# Mutating a minibinder against dUTP diphosphatase

The target is dUTP diphosphatase, or possibly one domain of it.

Target sequence: MIRMHLKNEKCKPHIGSAGAAAIDLRIELGDERNPSSEMVVLSPGQSISRTTGVSVEIPEGWCAMIIPRSGLGTKGIEIMNTVGLIDSDYRGEIGITVRNKGKEDIVIGNYDRIAQMVIVPHMNPHCVEYVSDISELSDTARGASGFGSSGVK

Starting binder: QKKKEKKYLLRLTFFVNFRDPTDDKKSKLKQMQIDMEVKVSLDDDDDDDLDLAVRKEILKKMKEELKKNGLDPDEVFPFGPIEFKIDREKQ

Backbone model:
């Protein structure tokens, strides 16, 4: 049960089929500098940072990951903040930075489905113990082999 | 899930920054407002999405309008992303 606040009704995320794992977030182009923006042209290498207009109540022990959409961005569209991580205590609007990684000008429309969000459980990072000697870590059949040593032909 | 299309006249307004071509040193930025119109067909069920073909037509028209105003699109775009206001008039 995830509670969301929408800045306005056009910010409403898209959820696909019953088996969908992700929630598609929309970009809101209007901001303080360009309140009436409905479309933006990005030349190669240009980027914009905007809100999705979505704020979420994520349960403790869970986080949100913001990831690129595979089904929309075929024209060199990139989400610059790689995988966005949203902590369970964050209540601000989720923001995204979109960059034109391609070789041609692209057009981004207001409320385009530009990224997707997955809510996942995580281990508490405060539950870490540092050992002083490598021998305190449990042995495995793999041991230390495998760093750069995956298989031969 | 048949979508119903309606025809619209899009009235687009944008501002562009450029270097004055009459300034030999090209030291001064100027700004121009450009208004243009594009006829489009949009899905009635999803009024917020402009399909790829419509976006390409808008981009083409914008570059034509820049040239009509004596501006080289390749010299205008480097000054940053170009933002548009859009008003829709149902046909």
């Amino acid at each position: 049960m995830i509670r969301m606040h929408l800045k306005n009704e056009k910010c409403k995320p898209h959820i696909g089929s019953a088996g969908a794992a992700a929630i598609d977030l929309r970009i809101e182009l209007g901001d303080e500098r360009n309140p009436s923006s409905e479309m933006v042209v990005l030349s190669p290498g240009q980027s914009i940072s905007r809100t999705t207009g979505v704020s979420v109540e994520i349960p403790e022990g869970w986080c949100a990951m913001i990831i690129p959409r595979s089904g929309l961005g075929t024209k060199g569209i990139e989400i610059m903040n790689t995988v966005g991580l949203i902590d369970s205590d964050y209540r601000g609007e989720i923001g995204i930075t979109v960059r034109n990684k391609g070789k041609e000008d692209i057009v981004i429309g207001n409320y385009d489905r530009i990224a997707q969000m997955v809510i996942v459980p995580h281990m508490n990072p405060h539950c870490v113990e540092y050992v002083s000697d490598i021998s305190e870590l449990s042995d495995t059949a793999r041991g230390a082999s495998g760093f750069g040593s995956s298989g031969v032909k | 899930q048949k979508k119903k299309e309606k025809k619209y006249l899009l009235r687009l307004t944008f501002f562009v920054n450029f270097r004055d071509p009459t300034d030999d040193k090209k030291s001064k930025l100027k700004q121009m407002q450009i208004d243009m119109e594009v006829k489009v067909s949009l899905d009635d069920d999803d009024d917020d999405d402009l399909d790829l073909a419509v976006r390409k037509e808008i981009l083409k028209k914008m570059k034509e309008e820049l040239k009509k105003n004596g501006l080289d699109p390749d010299e205008v775009f480097p000054f940053g992303p170009i933002e548009f206001k859009i008003d829709r008039e149902k046909q």

All structures here are computer models, and every effect on binding is predicted from them rather than measured.

## 1. R55H

With R55H in place, the target is predicted to be engaged far worse than by the starting design. In the binder's first helix, R55 lies against target V107, hydrogen bonds to its backbone and forms a salt bridge with target D112. Histidine is shorter and mostly neutral, so it probably cannot do all three jobs. The variant finds no reliable docking position, and the starting design remains the incumbent.

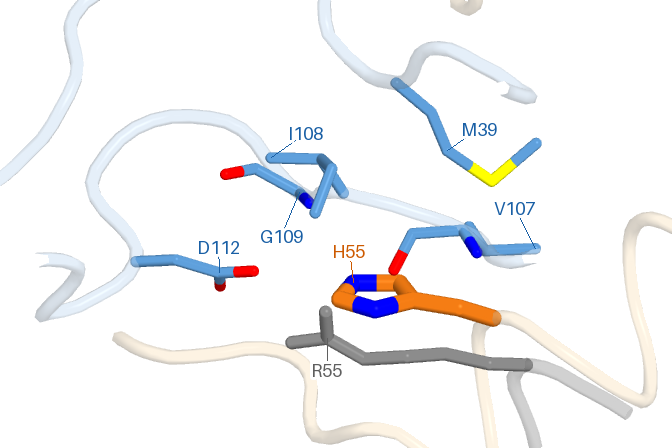
R55H laid onto the earlier design's pose near target V107 and D112, with the old side chain gray, the new one orange and target residues blue. These views use one predicted model apiece and draw its polar contacts as dashes; the text goes by what most predictions agree on, which may be fewer bonds.

## 2. L12R

After L12R, the binder likely binds much more loosely. L12, in its first strand, only grazes target M39, and arginine makes no lasting target contact. Backbone hydrogen bonds shift elsewhere: binder G80 loses its bond to target Q46, while binder F77 and P78 gain bonds to target S43 and Q46, respectively. A charge in place of a hydrophobic residue may disturb the binder's own packing, though the contacts do not establish that.

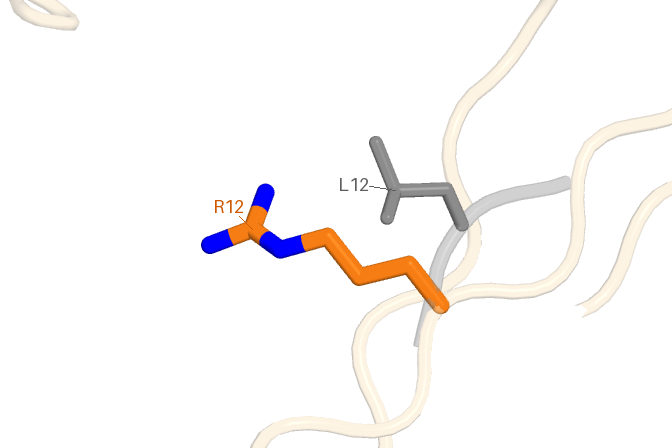
L12R with the old binder laid onto the new pose, where no target residue is close enough to be drawn.

## 3. E83K

E83K gives a large predicted loss of affinity. E83, in the binder's third strand, touches target N34, S37 and V40, hydrogen bonds to S37 and pairs with the charge of target R50. Lysine keeps only a faint contact with S37. Binder F84 gains some packing against target E38, but binder F77 and G80 lose their bonds to target Q46, and binder P81 leaves target L42. Repulsion between lysine and R50 is a plausible cause.

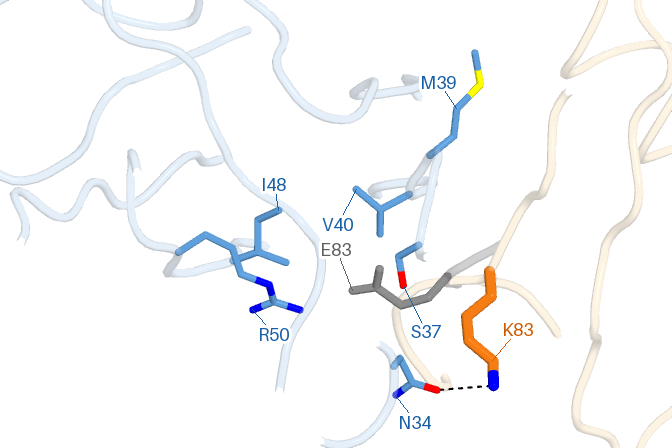
E83K with target N34, S37, V40 and R50.

## 4. P81F

In the P81F variant, the binder's modelled hold on the target is much weaker. P81 sits in the loop before the third strand, nestled against target L42, Q46 and I48. Phenylalanine is hydrophobic too, but it is much larger and lacks proline's backbone constraint. Either difference could explain why the variant has no dependable pose.

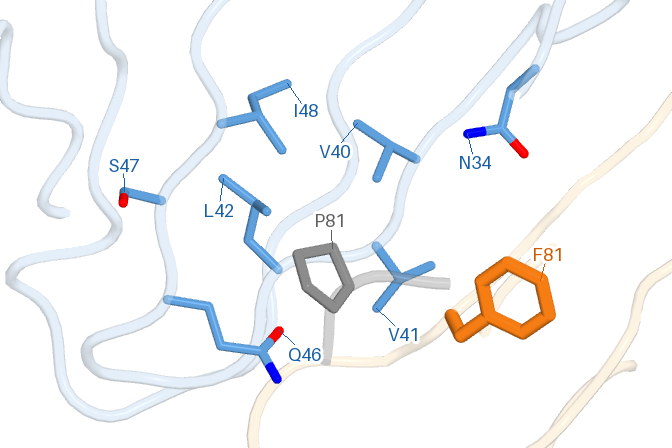
P81F laid onto the earlier design's pose, beside target L42, Q46 and I48.

## 5. F84L

F84L is flagged for a predicted affinity gain. In the binder's third strand, F84 makes backbone hydrogen bonds with target E38 and M39 and rests against M39 and V41. Leucine keeps those bonds and the M39 packing but gives up V41, and binder G80 loses its bond to target Q46.

The lost contacts do not explain a gain. Perhaps the smaller, more flexible side chain lets the two strands settle together more comfortably. F84L is carried forward in the new incumbent.

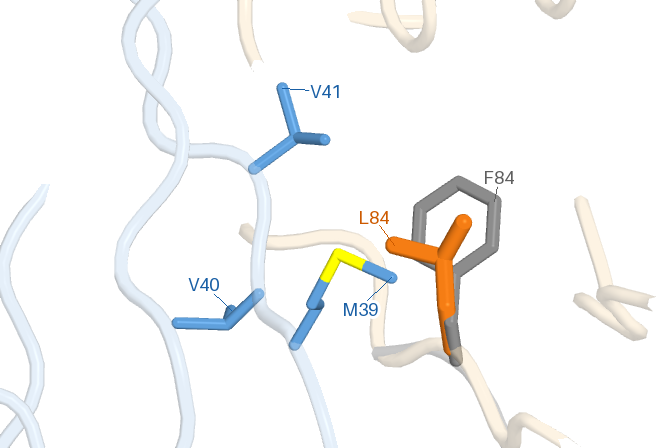
F84L with target M39, V40 and V41.

## 6. I82Y

For I82Y, computed affinity is lower than the incumbent's. I82, also in the third strand, hydrogen bonds backbone to backbone with target V41, and tyrosine preserves that link. The contacts therefore leave the drop unexplained. Isoleucine's branched shape suits strands, and an aromatic ring may fit less well among its neighbors.

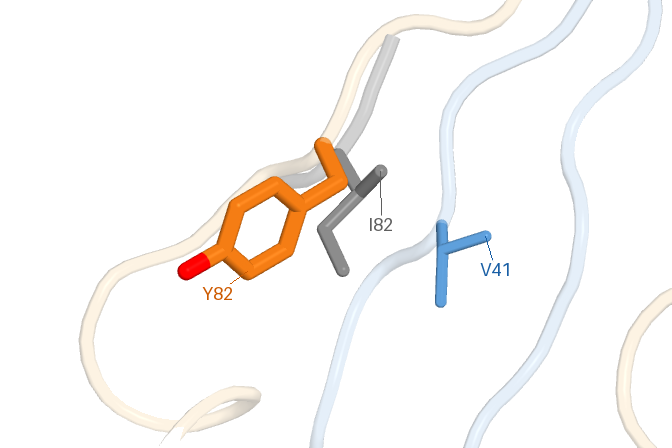
I82Y with target V41.

## 7. P78A

With P78A in place, the target is predicted to be engaged about as well as by the incumbent. Position 78, in the binder's second helix, only brushes target Q46 with either residue. The proline ring seems to contribute little here. With no gain, the mutation is not kept.

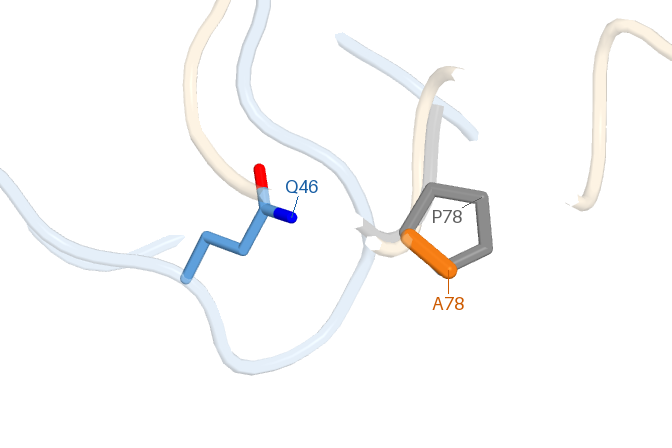
P78A with target Q46.

## 8. F77H

After F77H, the binder likely binds far more loosely. F77, in the second helix, lies against target D105 and makes a backbone hydrogen bond to target Q46. Histidine retains neither interaction and just skims target S43. The effects spread: binder K63 loses its salt bridge with D105, and binder E83 loses its packing against target S37 and V40. The larger, less polar phenyl ring probably helps seat this whole part of the binder.

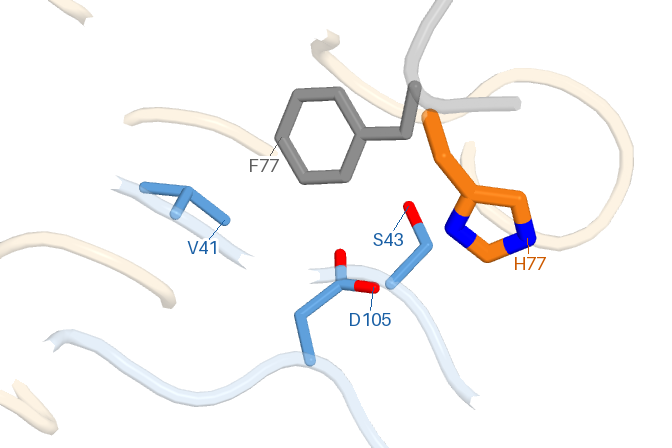
F77H with target V41, S43 and D105.

## 9. I82F

I82F brings a large loss of predicted affinity. The backbone pairing with target V41 survives, as it does with tyrosine, but neighboring binder E83 loses contact with target V40. Both aromatic replacements fare worse than isoleucine, which suggests that a ring is a poor shape for this strand position. Why phenylalanine costs more than tyrosine is unclear.

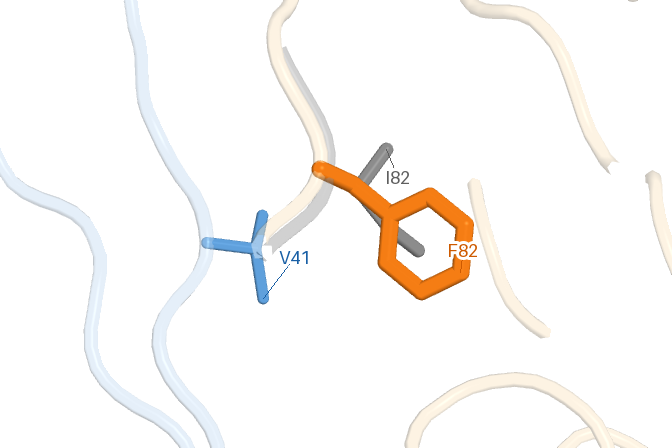
I82F with target V41.

## 10. M62F

In the M62F variant, the binder's hold is predicted to be much weaker. M62 extends from the first helix to meet target V41. Methionine can bend to fit a tight hydrophobic space, whereas a rigid phenyl ring may crowd it. The variant yields no trustworthy pose, so that explanation remains an inference.

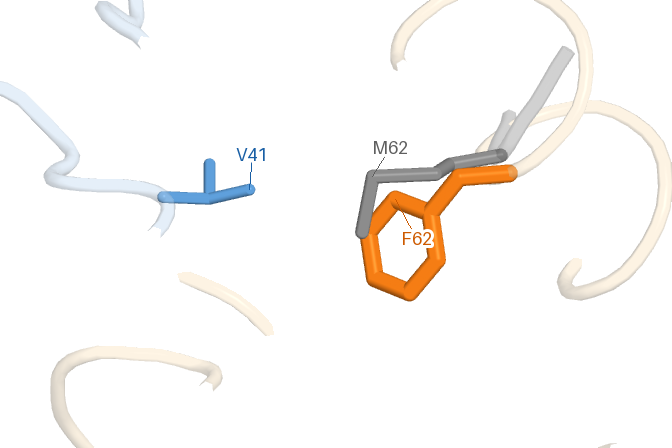
M62F with target V41.

## 11. L84W

L84W is flagged for a large predicted affinity loss. Binder L84 pairs through its backbone with target E38 and M39 and leans on M39, but with tryptophan the complex cannot be placed with confidence. Leucine, phenylalanine and tryptophan fare progressively worse as they get larger, consistent with limited room beside the paired strands.

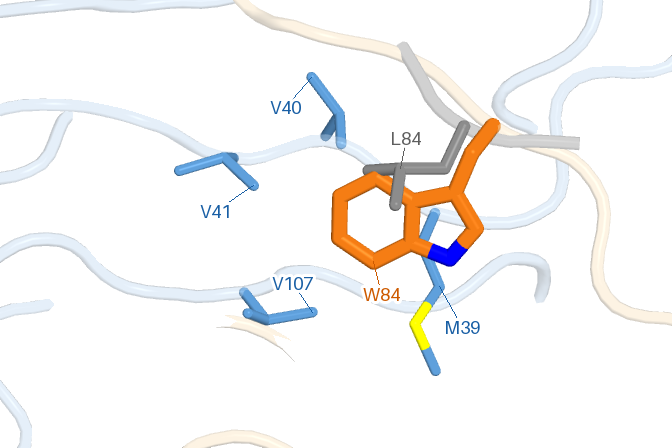
L84W with target M39, V40, V41 and V107.

## 12. G80T

For G80T, modelled affinity is lower than the incumbent's. Both residues make only glancing contact with target Q46, so the contacts offer no explanation. G80 is in the loop leading into P81 and the third strand, which may need a backbone shape that glycine adopts more easily than branched threonine.

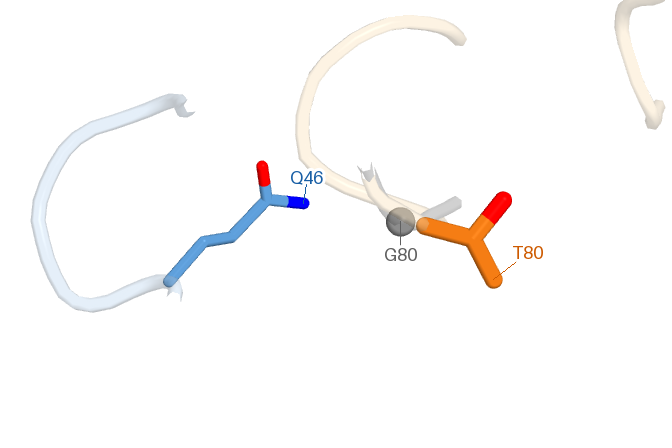
G80T with target Q46.

## 13. D49T

With D49T in place, the target is predicted to be engaged better than by the incumbent. D49, in an acidic binder loop, has no persistent target contact in the incumbent, and threonine only lightly touches target D112. In the starting model, however, D49 lies close to D112, so removing its negative charge may ease repulsion. The new incumbent is D49T/F84L.

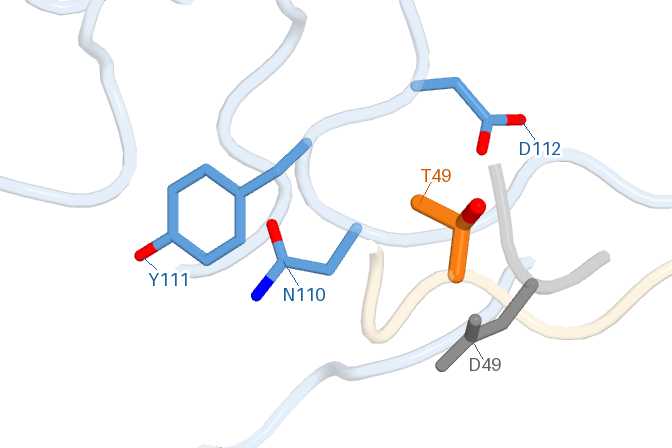
D49T with target N110, Y111 and D112.

## 14. E83F

After E83F, the binder likely binds about as before. Phenylalanine cannot make glutamate's hydrogen bond to target S37 or its salt bridge with target R50. It still covers target N34, S37 and V40, and it also lies against R50. Added packing, possibly with a cation–π interaction, may offset the lost polar contacts. The salt bridge appears replaceable, but the incumbent keeps E83.

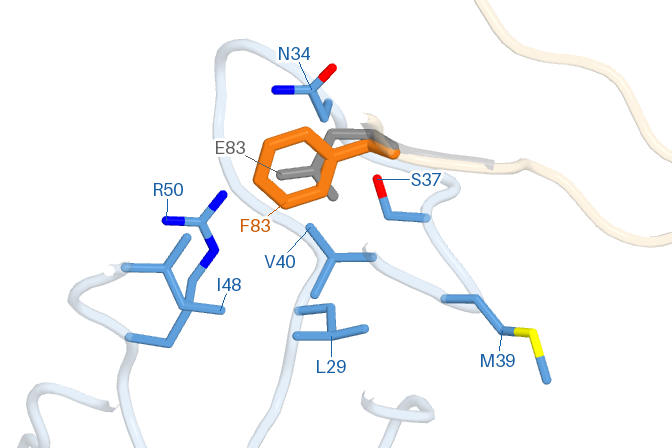
E83F with target N34, S37, V40 and R50.

## 15. E83D

E83D leaves predicted affinity about level. Although one carbon shorter, aspartate keeps the packing against target N34, S37 and V40, the hydrogen bond to S37 and the salt bridge with target R50. Since both acids and a neutral ring are tolerated, lysine's poor showing most likely reflects its positive charge. The incumbent stays.

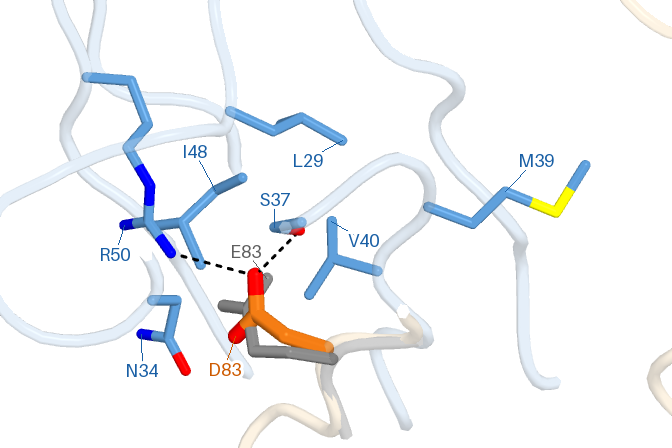
E83D with target N34, S37, V40 and R50.

## 16. K85A

In the K85A variant, the binder's computed hold is essentially unchanged. Position 85, in the third strand, touches target S36 as either lysine or alanine. That contact probably needs only the backbone or the base of the side chain, leaving the charged tip dispensable. The mutation is not adopted.

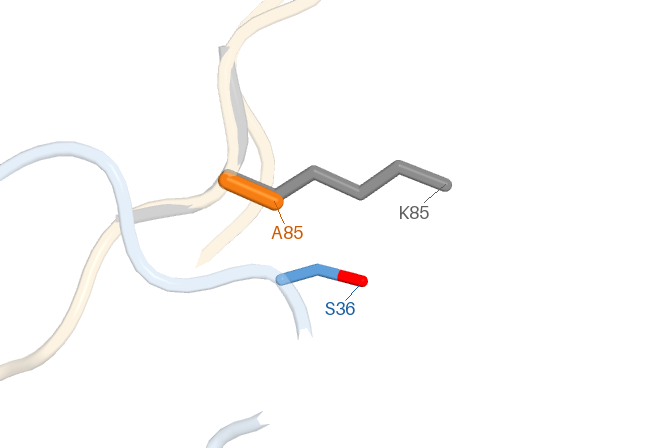
K85A with target S36.

## What the target wants from a binder

The best design overall is D49T/F84L, which has a confidently modelled interface and is predicted to bind better than the starting design.

Final binder: QKKKEKKYLLRLTFFVNFRDPTDDKKSKLKQMQIDMEVKVSLDDDDDDTLDLAVRKEILKKMKEELKKNGLDPDEVFPFGPIELKIDREKQ

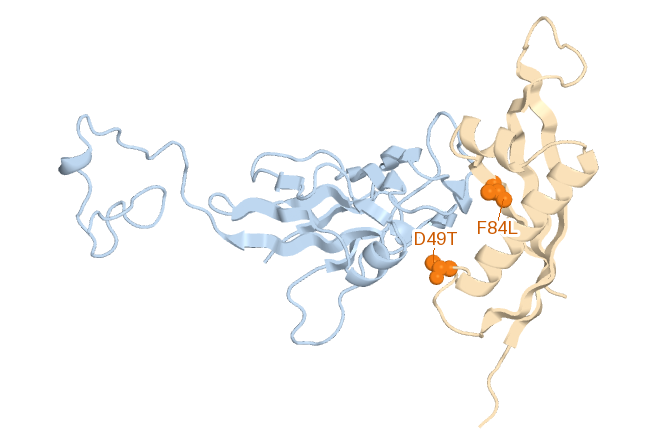
The whole final complex, with the target pale blue, the binder pale orange and the side chains at mutated positions 49 and 84 as orange spheres.

The predictions favor a binder strand paired with target E38 to V41 through the backbones of binder residues 82 and 84, with modestly sized hydrophobic side chains around it. Isoleucine does best among the residues tried at 82, and leucine at 84. Binder M62 meets target V41, and the compact binder P81 fits against target L42, Q46 and I48. Aromatic substitutions are disfavored at all four positions, whereas binder 77 prefers its phenylalanine to histidine. Binder L50, I58, L59 and I86 add packing around target M39 and V41, though they are untested.

Around that core, the models favor arginine at binder 55, reaching target V107 and D112, and neutral threonine over aspartate at binder 49. Binder K63 pairs with target D105, another untested contact. Facing target R50, binder 83 accepts either acid or phenylalanine, but lysine is best avoided.

Binder 78 and 85 tolerate alanine. Slight contact is no guarantee of such freedom, though: binder L12 and G80 hardly reach the target, yet the predictions favor leaving both alone.